Nanobody side-chain swaps against a Vibrio DUF2218 protein

A histidine sits on a strand of the target, a DUF2218 domain-containing protein from Vibrio, amid a patch of mixed charges. The modelled nanobody meets this patch with all three CDR loops. Structures and outcomes here are all computed, and no experiment supports them.

Target, possibly one domain of the protein: MKKEATIHSEHASKYLTVLCRHFSRKVESVWDEYRGHVIFPMGEAQFYADQSRQTLRIECEADDEVKLKHVLAIIEGHVHLFSRRESLQLDWVVMAV

Starting nanobody: QVQLVESGGGLVQAGGSLRLSCAASGRTFRIWTMGWFRQAPGKEREFVAVVHYVGDKTDYAHSVKGRFTISRDNAKNTVYLQMNSLKPEDTAVYYCAVSERALGKDYFDYWGQGTQVTVSS

Co-folded model of the target and the binder:
């Protein structure tokens, strides 16, 4: 099961880096300024920053809806912590193939 | 939706060199791992080489190590296979493949149509 959200910010690459670096303290993570991938116990998240569009695309995946909601909650909580200057809203939609 | 187009195949004498290219198009921002596979007539498709997005980490099949070099150009979403010291047993259709995953089990999500490499004695 897969959902995605896109946030708009001039700080998209910074948020990607901060999120992936934070998670790497406890879970397997790999990233650079453009892309990130994090493996949680219940699912995973992939991050894509586009500086020209000033977007951070976040794709979340898990085996079932309960696990997926867990991943989404983790992502939402940390986005809010790291983006205190901005009122960012994560509108999750079912991911196209 | 990613499309892969291989090029650079052909006929070459044993001991010669060829460079294969594979250009990706479509939703290329999701391409993490890129690789090459090959299939000789009557044989199963076999792994040749892989290159990862972060750190450009590579791995090779034992049979090609030291002779083949994989590389990638992330700006062009293109993967290359430099094949040196070619042998008749390298004759095969070579396939480009890519994965939308950086971590976990390696599955290749998209495959090219293949390019023929024929090495003559």

Numbering runs sequentially along each chain, with no antibody scheme. Every swap is in the nanobody, and each mutant is compared with the template, the best design so far.

1. Isoleucine 31 to leucine with tyrosine 53 to arginine is expected to reduce affinity sharply. In the template, CDR1's Ile31 makes a backbone hydrogen bond to target Arg35, while CDR2's Tyr53 hydrogen-bonds to target Asp32 and rests against it and Arg35. The mutant has no reliable placement. The new arginine might be repelled by Arg35, but either swap could be responsible.

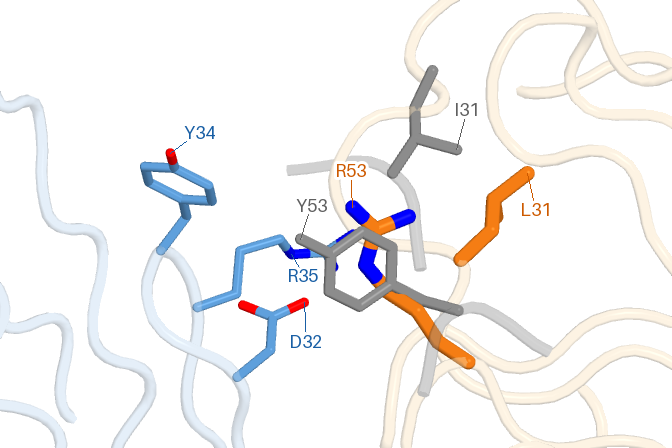
Tyrosine 53 to arginine and isoleucine 31 to leucine near Asp32, Tyr34 and Arg35, with old side chains gray, new ones orange and target residues blue. In every panel, a dashed line is a polar contact in that particular model; some don't hold up in repeat predictions, and the text doesn't count them.

2. Tyrosine 53 to tryptophan gives a much poorer predicted binder. No dependable pose remains, so aromatic character alone seems insufficient. The larger indole may not reproduce tyrosine's fit against target Asp32 and Arg35.

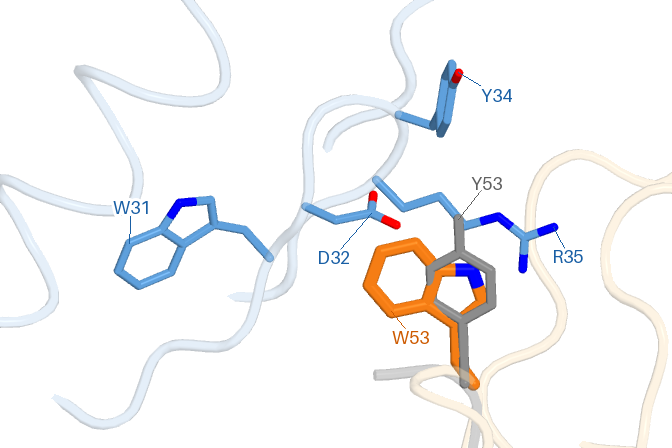
Tyrosine 53 to tryptophan, laid onto the template's pose, near target Trp31, Asp32, Tyr34 and Arg35.

3. With phenylalanine 29 to methionine and glutamate 100 to serine, predicted affinity falls steeply. CDR1's Phe29 lies against target Tyr48 and Arg57 and bonds through its backbone to Arg35; CDR3's Glu100 has a backbone hydrogen bond to target Gln46. The mutant's position is uncertain. Losing the flat ring may matter, though the swaps cannot be separated.

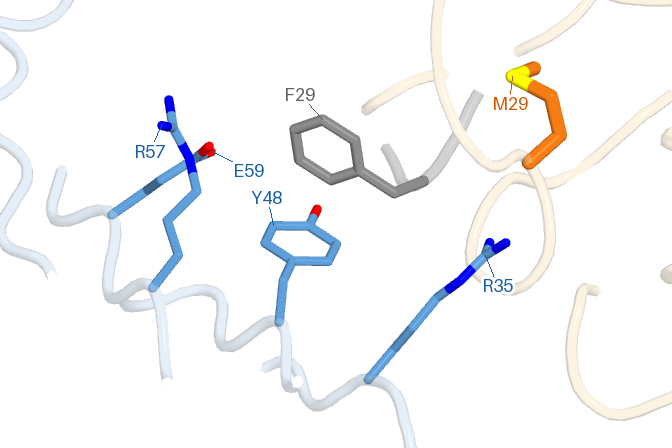
Phenylalanine 29 to methionine, laid onto the template's pose, near target Arg35, Tyr48, Arg57 and Glu59.

4. Arginine 30 to lysine plus leucine 103 to tryptophan is a far poorer predicted binder. CDR1's Arg30 forms a salt bridge with target Glu59. CDR3's Leu103 nestles among target Glu28, Ser29, Val30, His37 and Ile39, with a backbone hydrogen bond to His37. The mutant finds no convincing pose, perhaps because tryptophan is too bulky or lysine bridges less well.

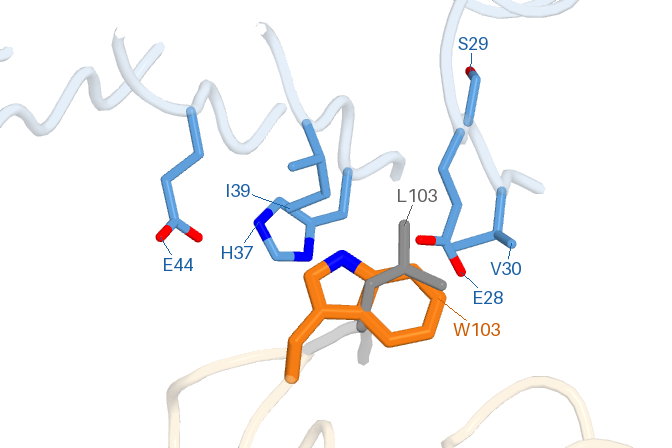
Leucine 103 to tryptophan near target Glu28, Val30, His37 and Ile39.

5. Phenylalanine 29 to tyrosine is expected to enhance affinity. The ring stays against target Tyr48 and gains a hydrogen bond to Glu59, while giving up the Arg57 contact and the backbone bond to Arg35. Nanobody Trp32 gains a hydrogen bond to target Gln46, and nanobody Arg27 and Arg30 no longer sit near the like-charged target Arg57. A hydroxyl plausibly suits these polar surroundings, and reduced repulsion may help. This mutant becomes the template.

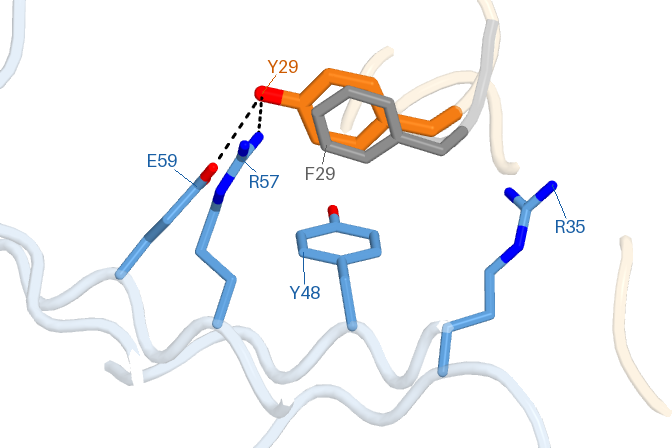
Phenylalanine 29 to tyrosine near target Arg35, Tyr48, Arg57 and Glu59.

6. For threonine 28 to tryptophan with tyrosine 53 to glutamine, predicted affinity drops heavily. CDR1's Thr28 only grazes target Arg35, whereas Tyr53 leans on both Asp32 and Arg35. Glutamine can hydrogen-bond but has no ring, and tryptophan adds bulk. Either might explain the unresolved pose.

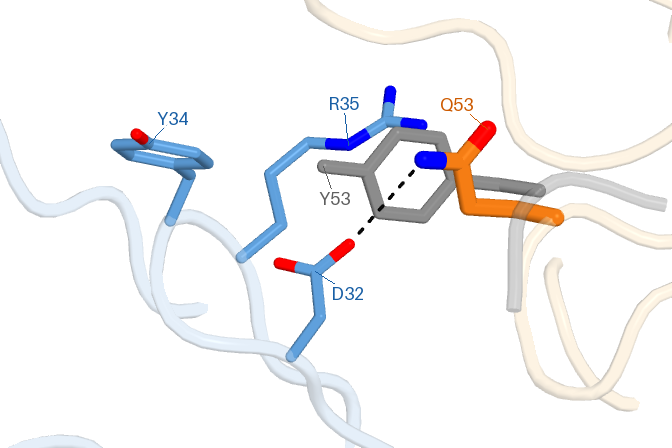
Tyrosine 53 to glutamine near target Asp32, Tyr34 and Arg35.

7. Arginine 30 to serine and tyrosine 53 to asparagine together are expected to reduce affinity greatly. Serine cannot form the salt bridge to target Glu59, and asparagine is probably too short to replace tyrosine at target Asp32. With no trustworthy pose, their separate effects are unknown.

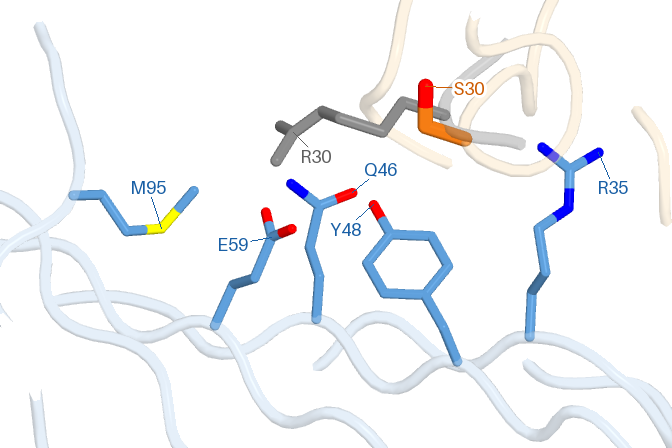
Arginine 30 to serine near target Arg35, Tyr48 and Glu59.

8. Tyrosine 29 to phenylalanine with tyrosine 53 to phenylalanine makes a much poorer predicted binder. Both rings lose the hydroxyls that presumably bond to target Glu59 and Asp32, respectively, and the pose becomes unreliable. The starting design docks with Phe29, so suspicion falls more on position 53.

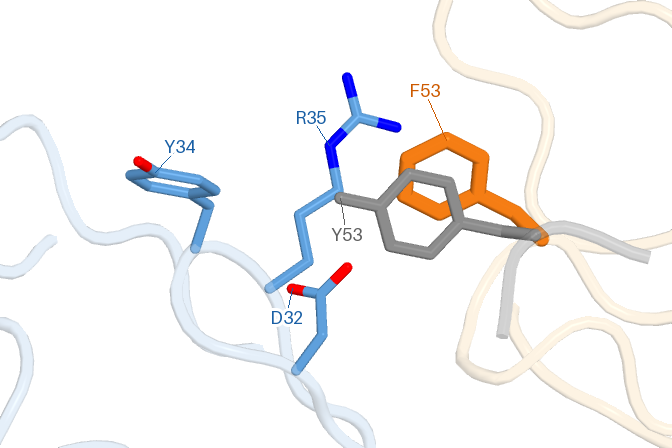
Tyrosine 53 to phenylalanine near target Asp32, Tyr34 and Arg35.

9. After leucine 103 to arginine, predicted affinity falls a long way. Arginine forms a salt bridge with target Glu28, and nanobody Tyr29 gains a backbone bond to target Arg35. However, leucine's close fit against target Glu28, Ser29, Val30, His37 and Ile39 disappears, along with its backbone bond to His37. An exposed ion pair seems a poor trade for that fit.

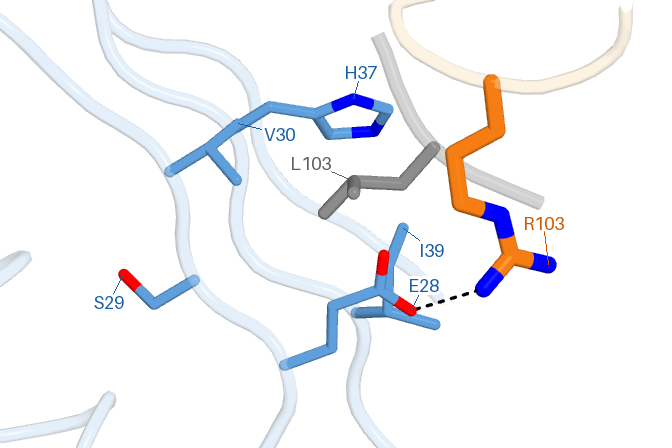
Leucine 103 to arginine near target Glu28, Ser29, Val30, His37 and Ile39.

10. Valine 54 to tyrosine is expected to reduce affinity severely. The small CDR2 valine sits against target Val30 and Trp31, while the mutant cannot be placed with confidence. There may be too little room for a ring.

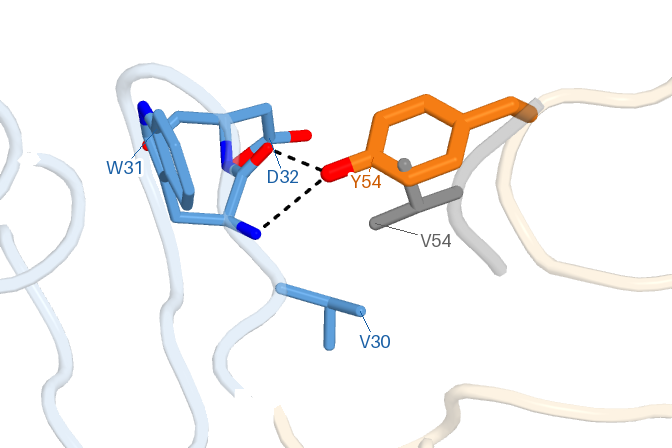
Valine 54 to tyrosine near target Val30, Trp31 and Asp32.

11. Tyrosine 29 to threonine plus arginine 30 to serine yields a far poorer predicted binder. The template's ring contact with target Tyr48, and its hydrogen bond and salt bridge to Glu59, rely on long side chains. The short replacements probably cannot reach, and no credible pose emerges.

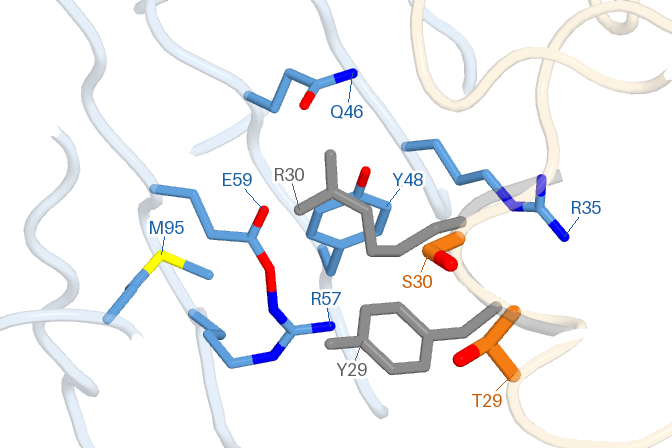
Tyrosine 29 to threonine and arginine 30 to serine near target Tyr48, Arg57 and Glu59.

12. With tyrosine 53 to phenylalanine alone, predicted affinity falls sharply. Removing just the hydroxyl leaves the pose unsettled. This suggests that the hydrogen bond to target Asp32 matters, and that a ring against Arg35 is not enough.

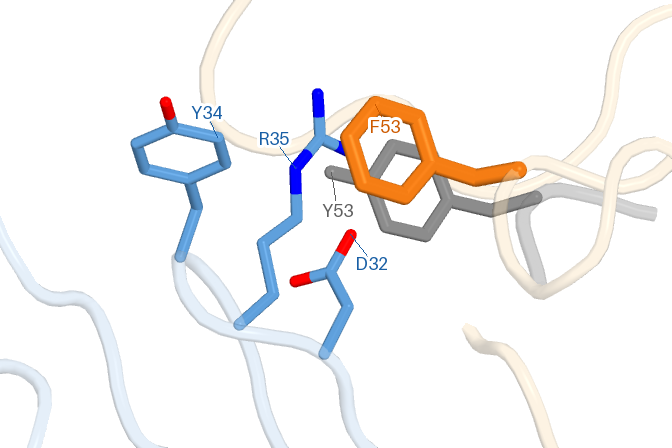
Tyrosine 53 to phenylalanine beside target Asp32, Tyr34 and Arg35.

13. Aspartate 56 to glycine with alanine 102 to glutamate gives a better predicted binder. In CDR2, position 56 has no lasting target contact before or after. In CDR3, Glu102 keeps alanine's backbone bond to target His37 but rests against Val30 instead of His37. Nanobody framework Arg72 also no longer lies near the like-charged target Arg35. Glutamate's longer reach or glycine's flexibility might help, but neither swap is isolated. Both enter the template.

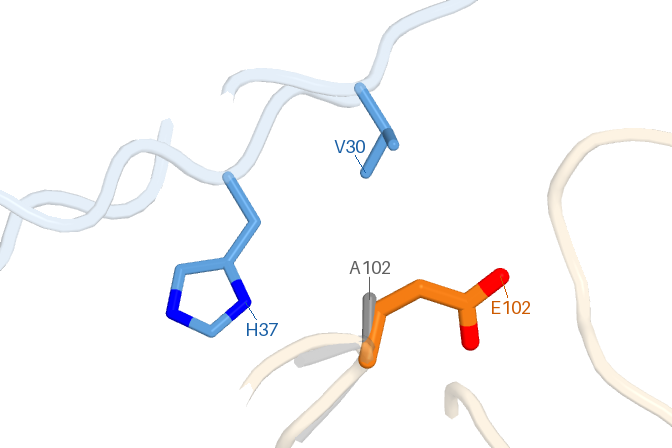
Alanine 102 to glutamate near target Val30 and His37.

14. Isoleucine 31 to leucine with arginine 101 to tyrosine is expected to reduce affinity drastically. Tyrosine cannot replace the salt bridge from CDR3's Arg101 to target Glu44, and the pose is left in doubt. Leucine might also disturb the backbone bond to target Arg35, so the cause is ambiguous.

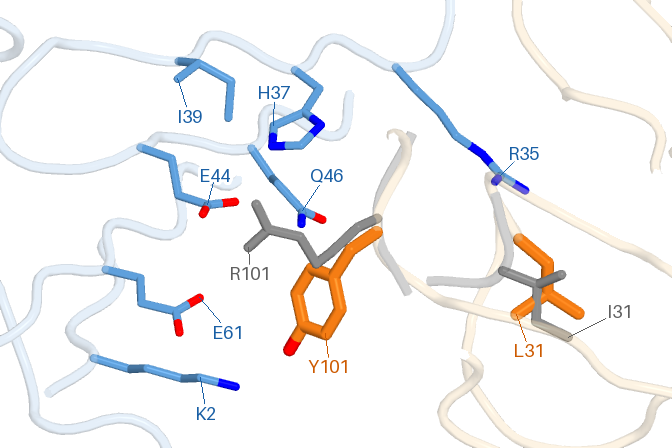
Arginine 101 to tyrosine and isoleucine 31 to leucine, laid onto the template's pose, near target Arg35, His37 and Glu44.

15. Tyrosine 53 to histidine is a much poorer predicted binder. Histidine still hydrogen-bonds to target Asp32 and touches Arg35, losing only the snug contact with Asp32. That small difference hardly explains so large a drop, but it suggests that tyrosine's size and shape matter alongside its hydrogen bond.

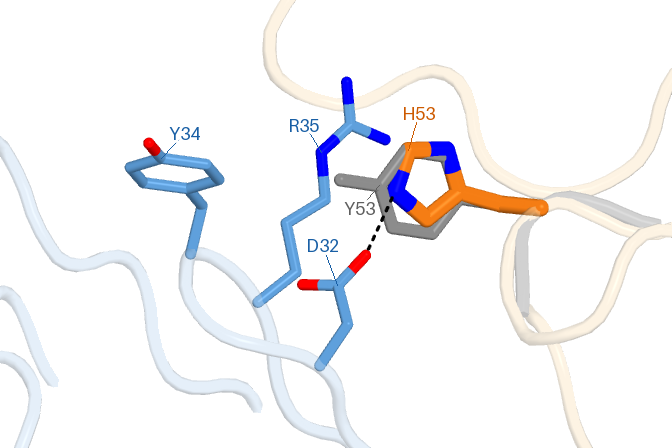
Tyrosine 53 to histidine near target Asp32, Tyr34 and Arg35.

16. Under arginine 27 to leucine and tyrosine 29 to asparagine, predicted affinity falls steeply. CDR1's Arg27 merely brushes target Ala96 and Val97. In this template, Tyr29 lies against target Tyr48 and Arg57 and hydrogen-bonds to Arg57 and, through its backbone, Arg35. The pose shifts, and neither replacement holds a contact. The lost ring is the likelier, though unproven, cause.

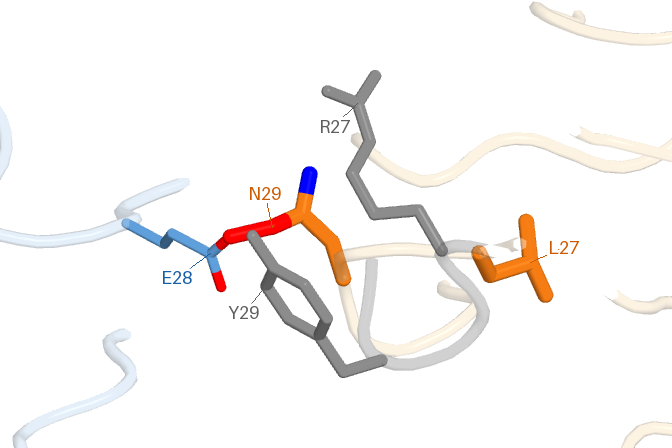
Tyrosine 29 to asparagine and arginine 27 to leucine, with the old binder laid onto the new pose and target Glu28 drawn.

17. Threonine 28 to tryptophan with tyrosine 53 to glutamate is expected to reduce affinity greatly. Glutamate would replace a hydrogen-bond donor with a negative charge beside target Asp32, and tryptophan might crowd target Arg35, which threonine only skims. No reliable pose survives to distinguish these possibilities.

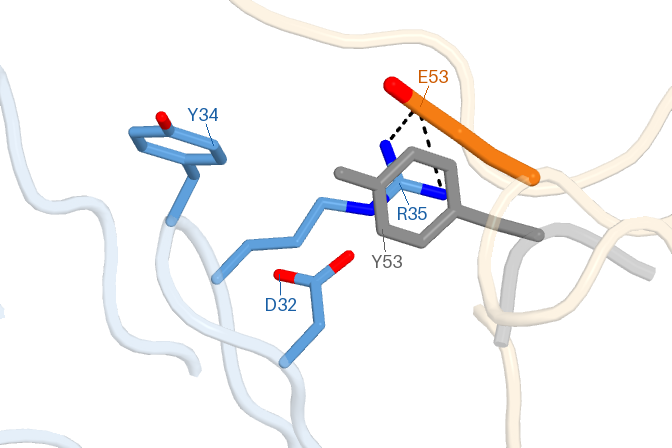
Tyrosine 53 to glutamate near target Asp32, Tyr34 and Arg35.

The best design overall is mutant 13, carrying phenylalanine 29 to tyrosine, aspartate 56 to glycine and alanine 102 to glutamate. It is a far better predicted binder than the start, although its modelled interface is only moderately confident.

Final nanobody: QVQLVESGGGLVQAGGSLRLSCAASGRTYRIWTMGWFRQAPGKEREFVAVVHYVGGKTDYAHSVKGRFTISRDNAKNTVYLQMNSLKPEDTAVYYCAVSERELGKDYFDYWGQGTQVTVSS

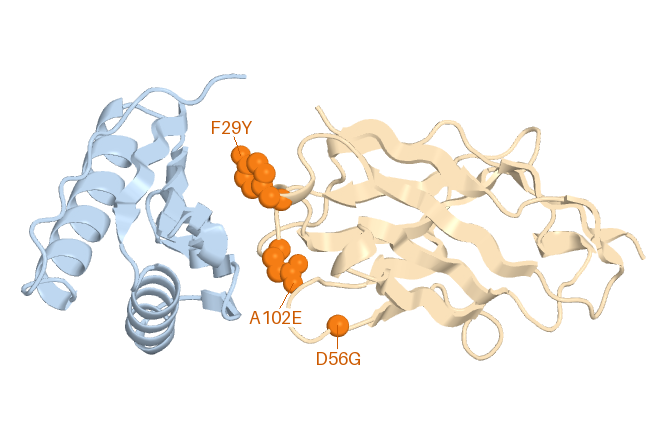
The final complex, with the target pale blue, the nanobody pale orange and side chains differing from the start as orange spheres.

Against this target, the predictions favor tyrosine at nanobody 53, combining a ring against target Arg35 with a hydrogen bond to Asp32, and tyrosine at 29, beside target Tyr48 and Arg57. They favor compact aliphatic side chains at 54 and 103: valine against target Val30 and Trp31, and leucine against Val30, His37 and Ile39. Glu102 and Gly56 are favored as a pair.

The model also retains nanobody Trp32, never swapped, against target His37 and Tyr48, and salt bridges from nanobody Arg30 and Arg101 to target Glu59 and Glu44. Backbone bonds tie nanobody 29 and 31 to target Arg35, 100 to Gln46, and 102 and 103 to His37.

The predictions argue against replacing Tyr53, even with another aromatic, putting a bulky ring at 54, or trading Leu103's fit for a charge. On the weaker evidence of paired swaps, they also disfavor losing the ring at 29 or either bridging arginine.